# Tracing replacements in a minibinder for Flowering-promoting factor 1-like protein 2

The target is Flowering-promoting factor 1-like protein 2, from malvids.

Target sequence: MSTRRSKVLVYLPTNQVISSYSVLEQILKGLGWERYSGVPDLLQYHKHSSNDLISLPRDFSRFNSVYMYDIVVKNPNVFHVRDM

Starting binder: DKKMKYEIKLLINDLKDGREVFEMFLDEFSAEELKELFDELEDFLKMLKKAVKFVAAEADSSNAKLIKEVKKLFKQIQDLLEEIKEKIEEFDQ

In silico complex, binder last:
């Protein structure tokens, strides 16, 4: 039996649900992340101040909780993962 | 090569964060998500292994400390991959 659950990533300061990579990128850039050209199959961001990397699937339909929790740990107290 | 050393630092931190995601949020993942995490960490280990070979070929004493750190992390992530595999098998029980 599939245990598929819809989860969403929420930006805590505005309580905004991350509904697209366009929304996510705007927020990440405001937090100091920049686009990174490492692997062509991935959408990547890096942060020079901390030598951090975010790697995401290019297709937003593949943006699942694994990637959401990665964003949470890399941006402490900024994002939250919630059930839809 | 400054770019390669930077890329290795990025990979090191990314693998440490992947370990933290697993350890902190393990109970939030389905079997399918754990399989995806496994595959991603395995791919990152392959990239890290290639990068370390390149840096080791440079035979520079300043690289020795970085290479040692990466080898330690490599072992830690291999252990983590086994833990993830065991957790996936628990779902099949």
């Amino acid at each position: 039996m599939s245990t598929r659950r819809s989860k969403v990533l929420v930006y805590l300061p505005t309580n905004q649900v991350i509904s697209s990579y366009s929304v996510l990128e705007q927020i990440l850039k405001g937090l100091g992340w920049e686009r990174y050209s490492g692997v062509p199959d991935l959408l990547q961001y890096h942060k020079h101040s901390s030598n951090d990397l975010i790697s995401l699937p290019r297709d937003f339909s593949r943006f699942n909780s694994v990637y959401m929790y990665d964003i949470v740990v890399k941006n402490p107290n900024v994002f939250h993962v919630r059930d839809m | 090569d400054k770019k390669m050393k930077y890329e290795i630092k990025l990979l090191i931190n990314d693998l440490k964060d992947g370990r933290e995601v697993f350890e902190m949020f393990l109970d939030e993942f389905s079997a399918e998500e754990l399989k995806e995490l496994f595959d991603e960490l395995e791919d990152f280990l392959k990239m890290l292994k290639k990068a370390v070979k390149f840096v080791a070929a440079e035979a520079d004493s300043s690289n020795a400390k970085l290479i040692k750190e990466v080898k330690k992390l490599f072992k830690q992530i291999q252990d983590l991959l086994e833990e993830i595999k065991e957790k996936i098998e628990e779902f099949d029980q």

All structures and binding effects described here come from a prediction model, not from laboratory measurement.

## Trial 1: E7Q and E28Q

The starting binder is the first template, the design each trial edits and is compared with. Two glutamates in its helix 1 become glutamine: E7, which hydrogen-bonds to target Y36, and E28, which forms a salt bridge with target K7 and rests against target Y69.

The pair is expected to hurt binding greatly, and the template stays. The variant cannot be placed reliably on the target. Neutral glutamine cannot keep the salt bridge, a possible cause, but neither replacement is tested alone.

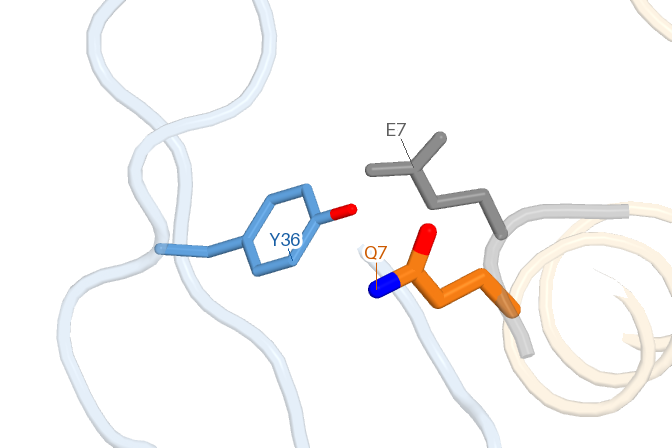
E7Q near target Y36, with the variant laid onto the earlier pose (old side chain gray, new one orange, target residues blue). Only one of the repeated predictions is pictured each time, with dashes for its possible hydrogen bonds; the description keeps to bonds found in a majority of the models.

## Trial 2: L37M

In binder helix 2, L37 lies against target V66. Methionine here is expected to help greatly, and L37M enters the template.

M37 touches the same valine, so the contacts alone do not explain the gain. Its longer, more flexible side chain may fit that nonpolar surface better.

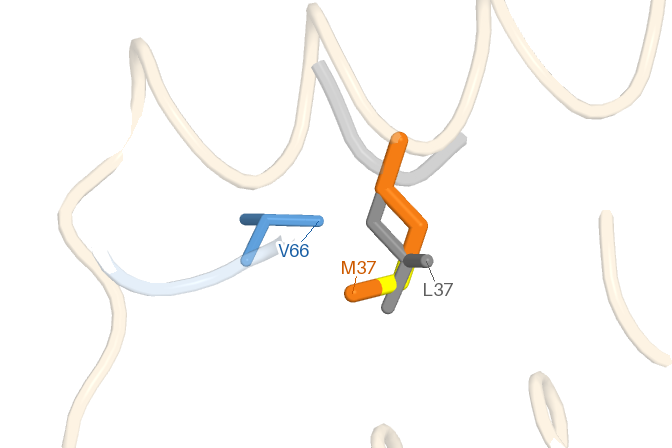
L37M beside target V66.

## Trial 3: V21Y

Binder V21, in helix 1, nestles among target Y69, D70 and V73. Replacing it with tyrosine is expected to hurt badly, so valine stays.

No dependable bound arrangement emerges. A spot that suits compact valine probably lacks room for an aromatic ring.

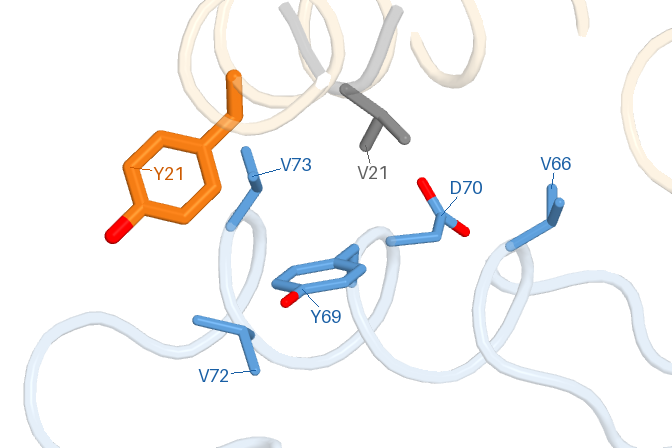
V21Y with target V66, Y69, D70, V72 and V73.

## Trial 4: Y6I and E28D

Both replacements fall in helix 1. Binder Y6 hydrogen-bonds to target H46 and touches target H46, H48 and N51, while binder E28 meets target K7 and Y69. Together, Y6I and E28D are expected to hurt severely and are dropped.

The binder's placement becomes uncertain. Isoleucine lacks tyrosine's ring and hydroxyl, and the shorter aspartate may not reach target K7. Either could be responsible.

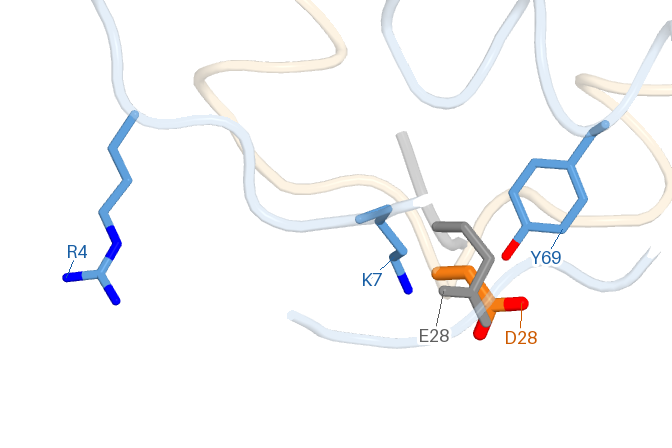
E28D with target R4, K7 and Y69.

## Trial 5: G18A and A51I

Binder G18 in helix 1 becomes alanine, and A51 in helix 2 becomes isoleucine. Neither old residue consistently touches the target. The combination is expected to help a great deal, and both replacements join L37M in the template.

Binder I51 now lies against target V39 and L42, while binder A18 grazes target D70. The binder also shifts: its M24, F25 and E40 gain contacts with target Y69, V66 and N64, respectively. Its E28 leaves target K7 and Y69, and its F29 leaves target V66.

Isoleucine plausibly covers a hydrophobic patch beyond alanine's reach, and replacing glycine may steady helix 1. The credit cannot be divided between them.

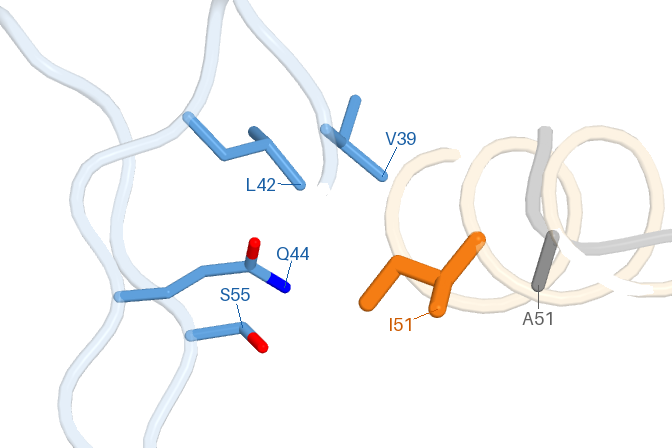
A51I with target V39, L42, Q44 and S55, the old binder laid onto the new pose.

## Trial 6: M4G

Binder M4, early in helix 1, has no regular partner on the target. Glycine is expected to make little difference and is not adopted.

G4 makes no lasting contact either. Glycine can loosen a helix, but that may matter little so near its end.

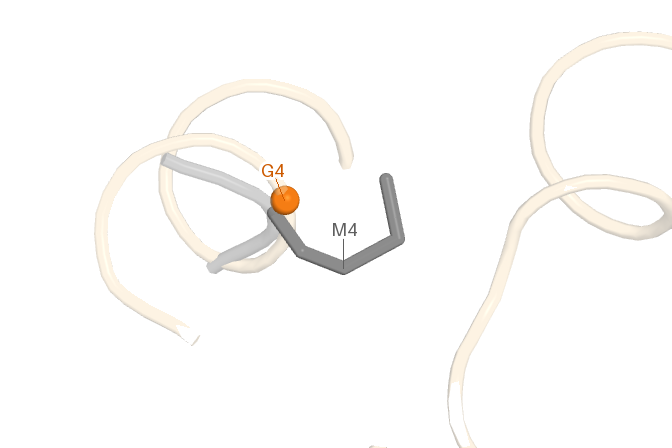
M4G, with no target residue close enough to draw.

## Trial 7: D1N and L41I

Binder D1, in the opening loop, does not engage the target, whereas L41 in helix 2 leans on target V66. Changing them to asparagine and isoleucine is expected neither to help nor to hurt, so the template stands.

N1 remains free, and I41 only brushes the valine. Close packing at binder position 41 seems dispensable.

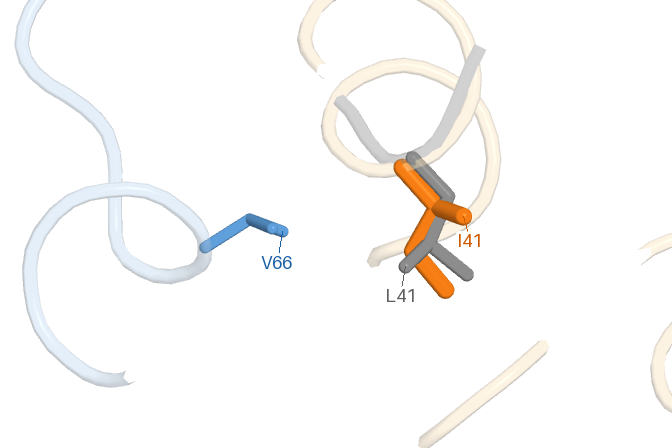
L41I beside target V66.

## Trial 8: L41I

Binder L41, the neighbor of target V66, now becomes isoleucine on its own. Predicted binding is about the same, and leucine stays.

The contact again lightens, suggesting that D1N was not masking a cost in the previous trial.

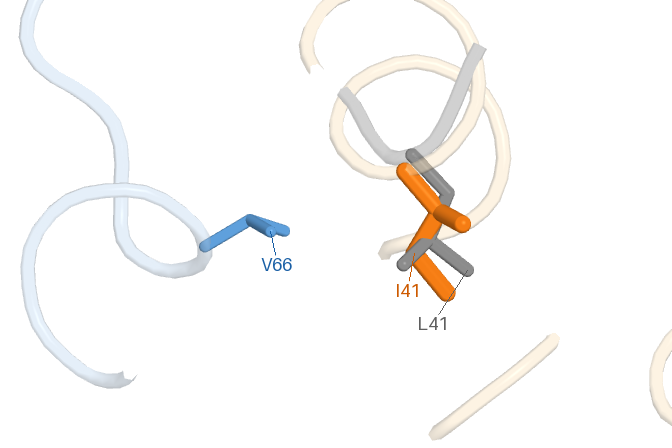
L41I and target V66.

## Trial 9: D14S

Binder D14, in helix 1, touches target L53 and forms a salt bridge with target K74, but also sits near the negative charge of target D70. Serine is expected to leave binding much as it is and is not kept.

S14 still touches target L53 and hydrogen-bonds to its backbone and to target K74. These bonds, with less charge repulsion, may offset the lost salt bridge.

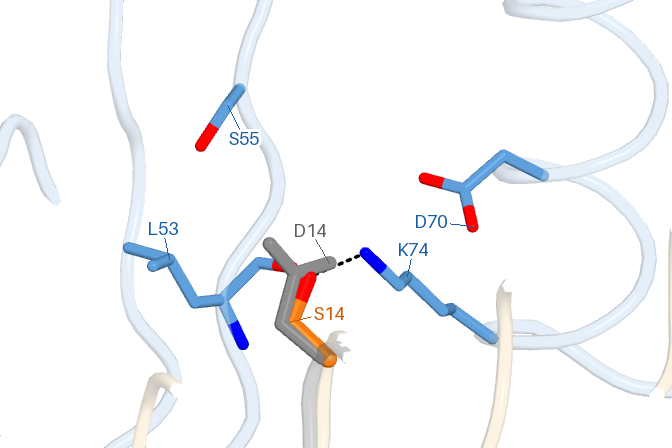
D14S with target L53, S55, D70 and K74.

## Trial 10: A18F

In helix 1, binder A18 just reaches target D70. Phenylalanine is expected to hurt greatly, so the template keeps alanine.

F18 presses against target D70, while binder L10, L41 and F44 lose their contacts with target H46, V66 and D70, respectively. Binder D14 gains a hydrogen bond to target S55, but binder D17 approaches the like-charged target D70. The bulky ring probably disturbs the fit of both helices, and it is a poor partner for a carboxylate.

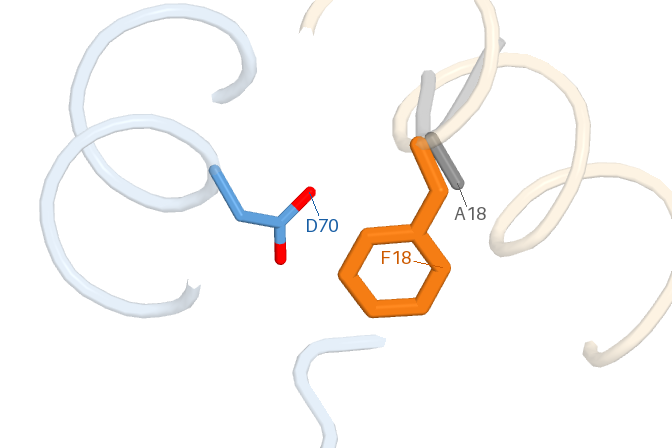
A18F beside target D70.

## Trial 11: D14S and L41I

This trial combines replacements at binder D14, which meets target L53 and K74, and binder L41, which meets target V66. No appreciable change is expected, and neither is carried forward.

Binder S14 repeats its hydrogen bonds, I41 skims target V66, and binder V21 loses touch with target D70. Two individually tolerated changes appear to offer nothing extra together.

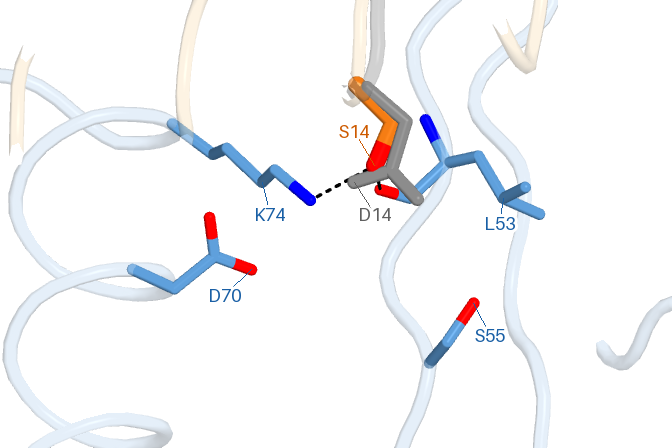
D14S among target L53, S55, D70 and K74.

## Trial 12: M4G and A57K

Neither binder M4 in helix 1 nor A57 in helix 2 maintains contact with the target. Replacing them with glycine and lysine is expected to be neutral, leaving the template unchanged.

The new residues find no partners either, probably because both lie outside the interface.

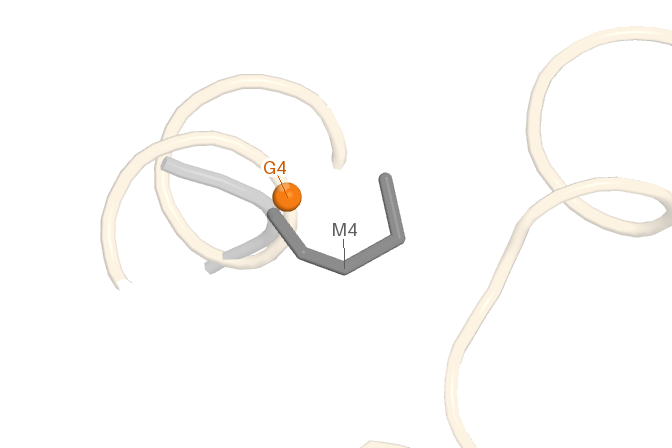
M4G, without any target residue near enough to show.

## Trial 13: E7A

In the current template, binder E7 in helix 1 only grazes target Y36. Alanine is expected to have little effect and is not retained.

A7 keeps that faint contact, so the glutamate seems unnecessary here. This hints that E28Q mattered more in trial 1, although E7 made a hydrogen bond in that earlier pose.

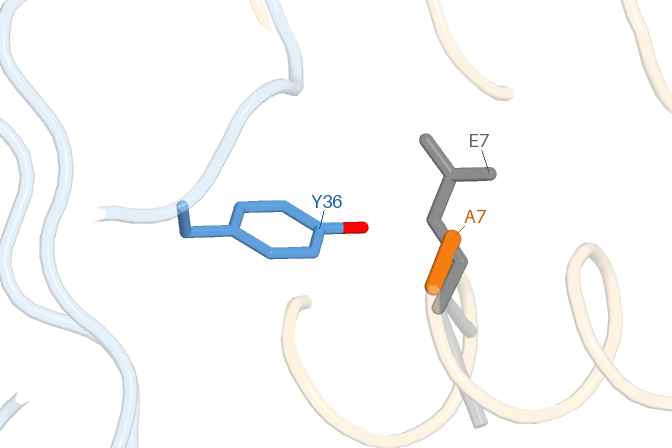
E7A near target Y36.

## Trial 14: M24F and Q78K

Binder M24 in helix 1 rests on target Y69, while binder Q78 in helix 3 has no stable partner on the target. With phenylalanine and lysine in their places, binding is expected to hold level, and the template stays.

F24 keeps the tyrosine contact and K78 remains uninvolved. Either nonpolar side chain seems adequate at binder position 24.

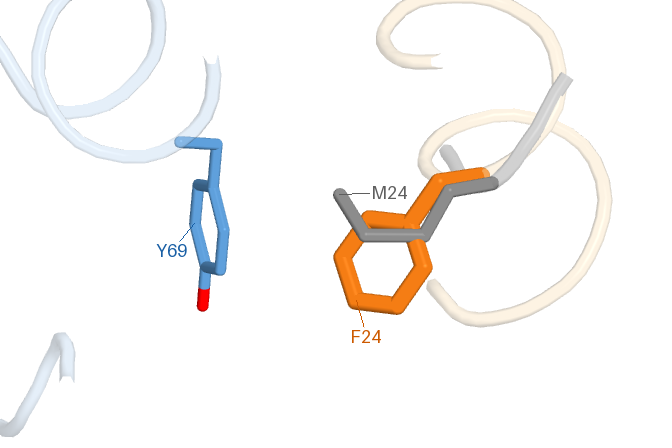
M24F beside target Y69.

## Trial 15: E36D

Binder E36 in helix 2 met target R62 and Y67 in the starting design but has no persistent contact in the template. Shortening it to aspartate is expected neither to help nor to hurt, so glutamate remains.

D36 touches target R4 and forms a salt bridge with it. Such a pair may earn little because water already solvates both charges well.

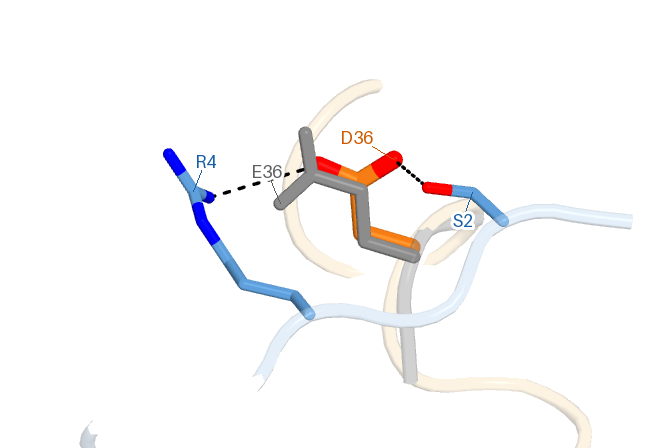
E36D with target S2 and R4.

## Trial 16: N63E

Binder N63 sits in a loop and does not engage the target. Glutamate leaves predicted binding essentially unchanged and is set aside.

E63 also lacks a partner, so its charge is probably too remote to matter.

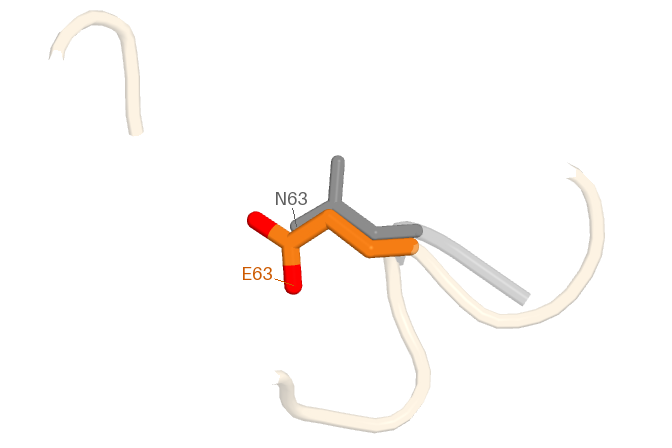
N63E, with no target residue within drawing distance.

## Trial 17: L41H

Histidine replaces binder L41, which lies against target V66 from helix 2. Little change in binding is expected, and the template keeps leucine.

H41 preserves the contact despite being more polar. Together with L41I, this suggests a forgiving position.

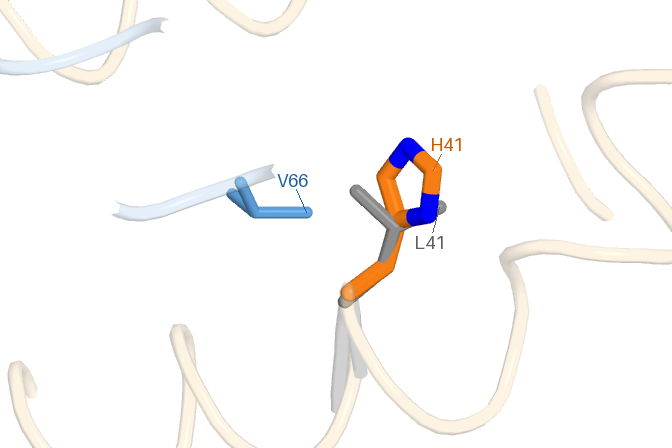
L41H beside target V66.

## Trial 18: M24F

Binder M24, resting on target Y69, becomes phenylalanine with no accompanying replacement. The expected effect is negligible, and methionine stays.

F24 lies against the same tyrosine. Pairing two aromatic rings apparently offers no advantage over methionine's packing.

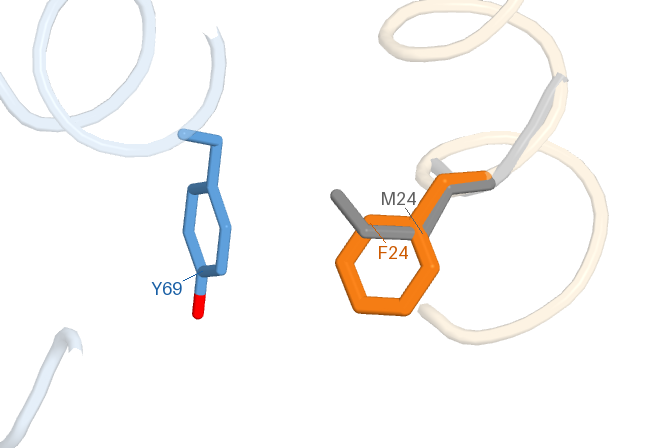
M24F and target Y69.

## Trial 19: F25L

Binder F25 in helix 1 spans target V66 and Y69. Leucine is expected to perform about equally and is not adopted.

L25 keeps target Y69 but gives up target V66. Binder L41 and F44 also cover that valine, which may make the loss affordable.

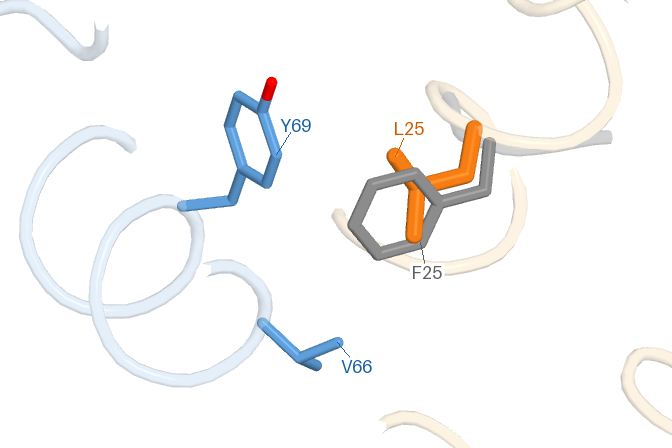
F25L with target V66 and Y69.

## The resulting design

The best design is the template from trial 5, carrying G18A, L37M and A51I. It is predicted to bind far better than the starting binder, and its interface is modelled with confidence.

Final binder: DKKMKYEIKLLINDLKDAREVFEMFLDEFSAEELKEMFDELEDFLKMLKKIVKFVAAEADSSNAKLIKEVKKLFKQIQDLLEEIKEKIEEFDQ

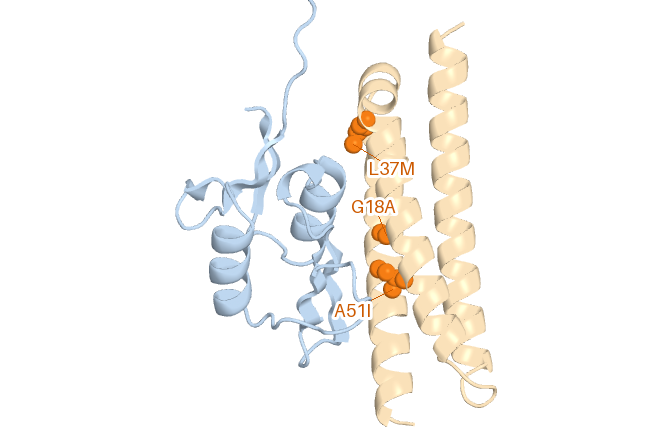
The whole final complex, with the target pale blue, the binder pale orange and side chains that differ from the start as orange spheres.

## What this target wants from a binder

The predictions favor a broad, largely nonpolar interface carried by two helices. On helix 1, binder Y6 and L10 cover the region around target H46 and N51, and binder N13 hydrogen-bonds to the target backbone. Binder V21, M24 and F25 gather around target Y69. Small side chains are favored at binder positions 18 and 21, whereas 24 accepts methionine or phenylalanine, 25 phenylalanine or leucine, and 14 aspartate or serine.

On helix 2, the favored design places hydrophobic I51 against target V39 and L42, a gain seen only together with G18A. Methionine is favored at binder position 37, although it is not among the final pose's contacts. Binder F44 meets target V66, Y67 and D70, binder M47 and F54 extend the nonpolar surface, and binder K50 pairs with target D41. None of these four was varied.

The predictions argue against large aromatic rings at binder positions 18 and 21. They also disfavor E7Q with E28Q and Y6I with E28D, at least while binder E28 pairs with target K7. Replacements away from the interface, or an added salt bridge to target R4, bring no expected gain.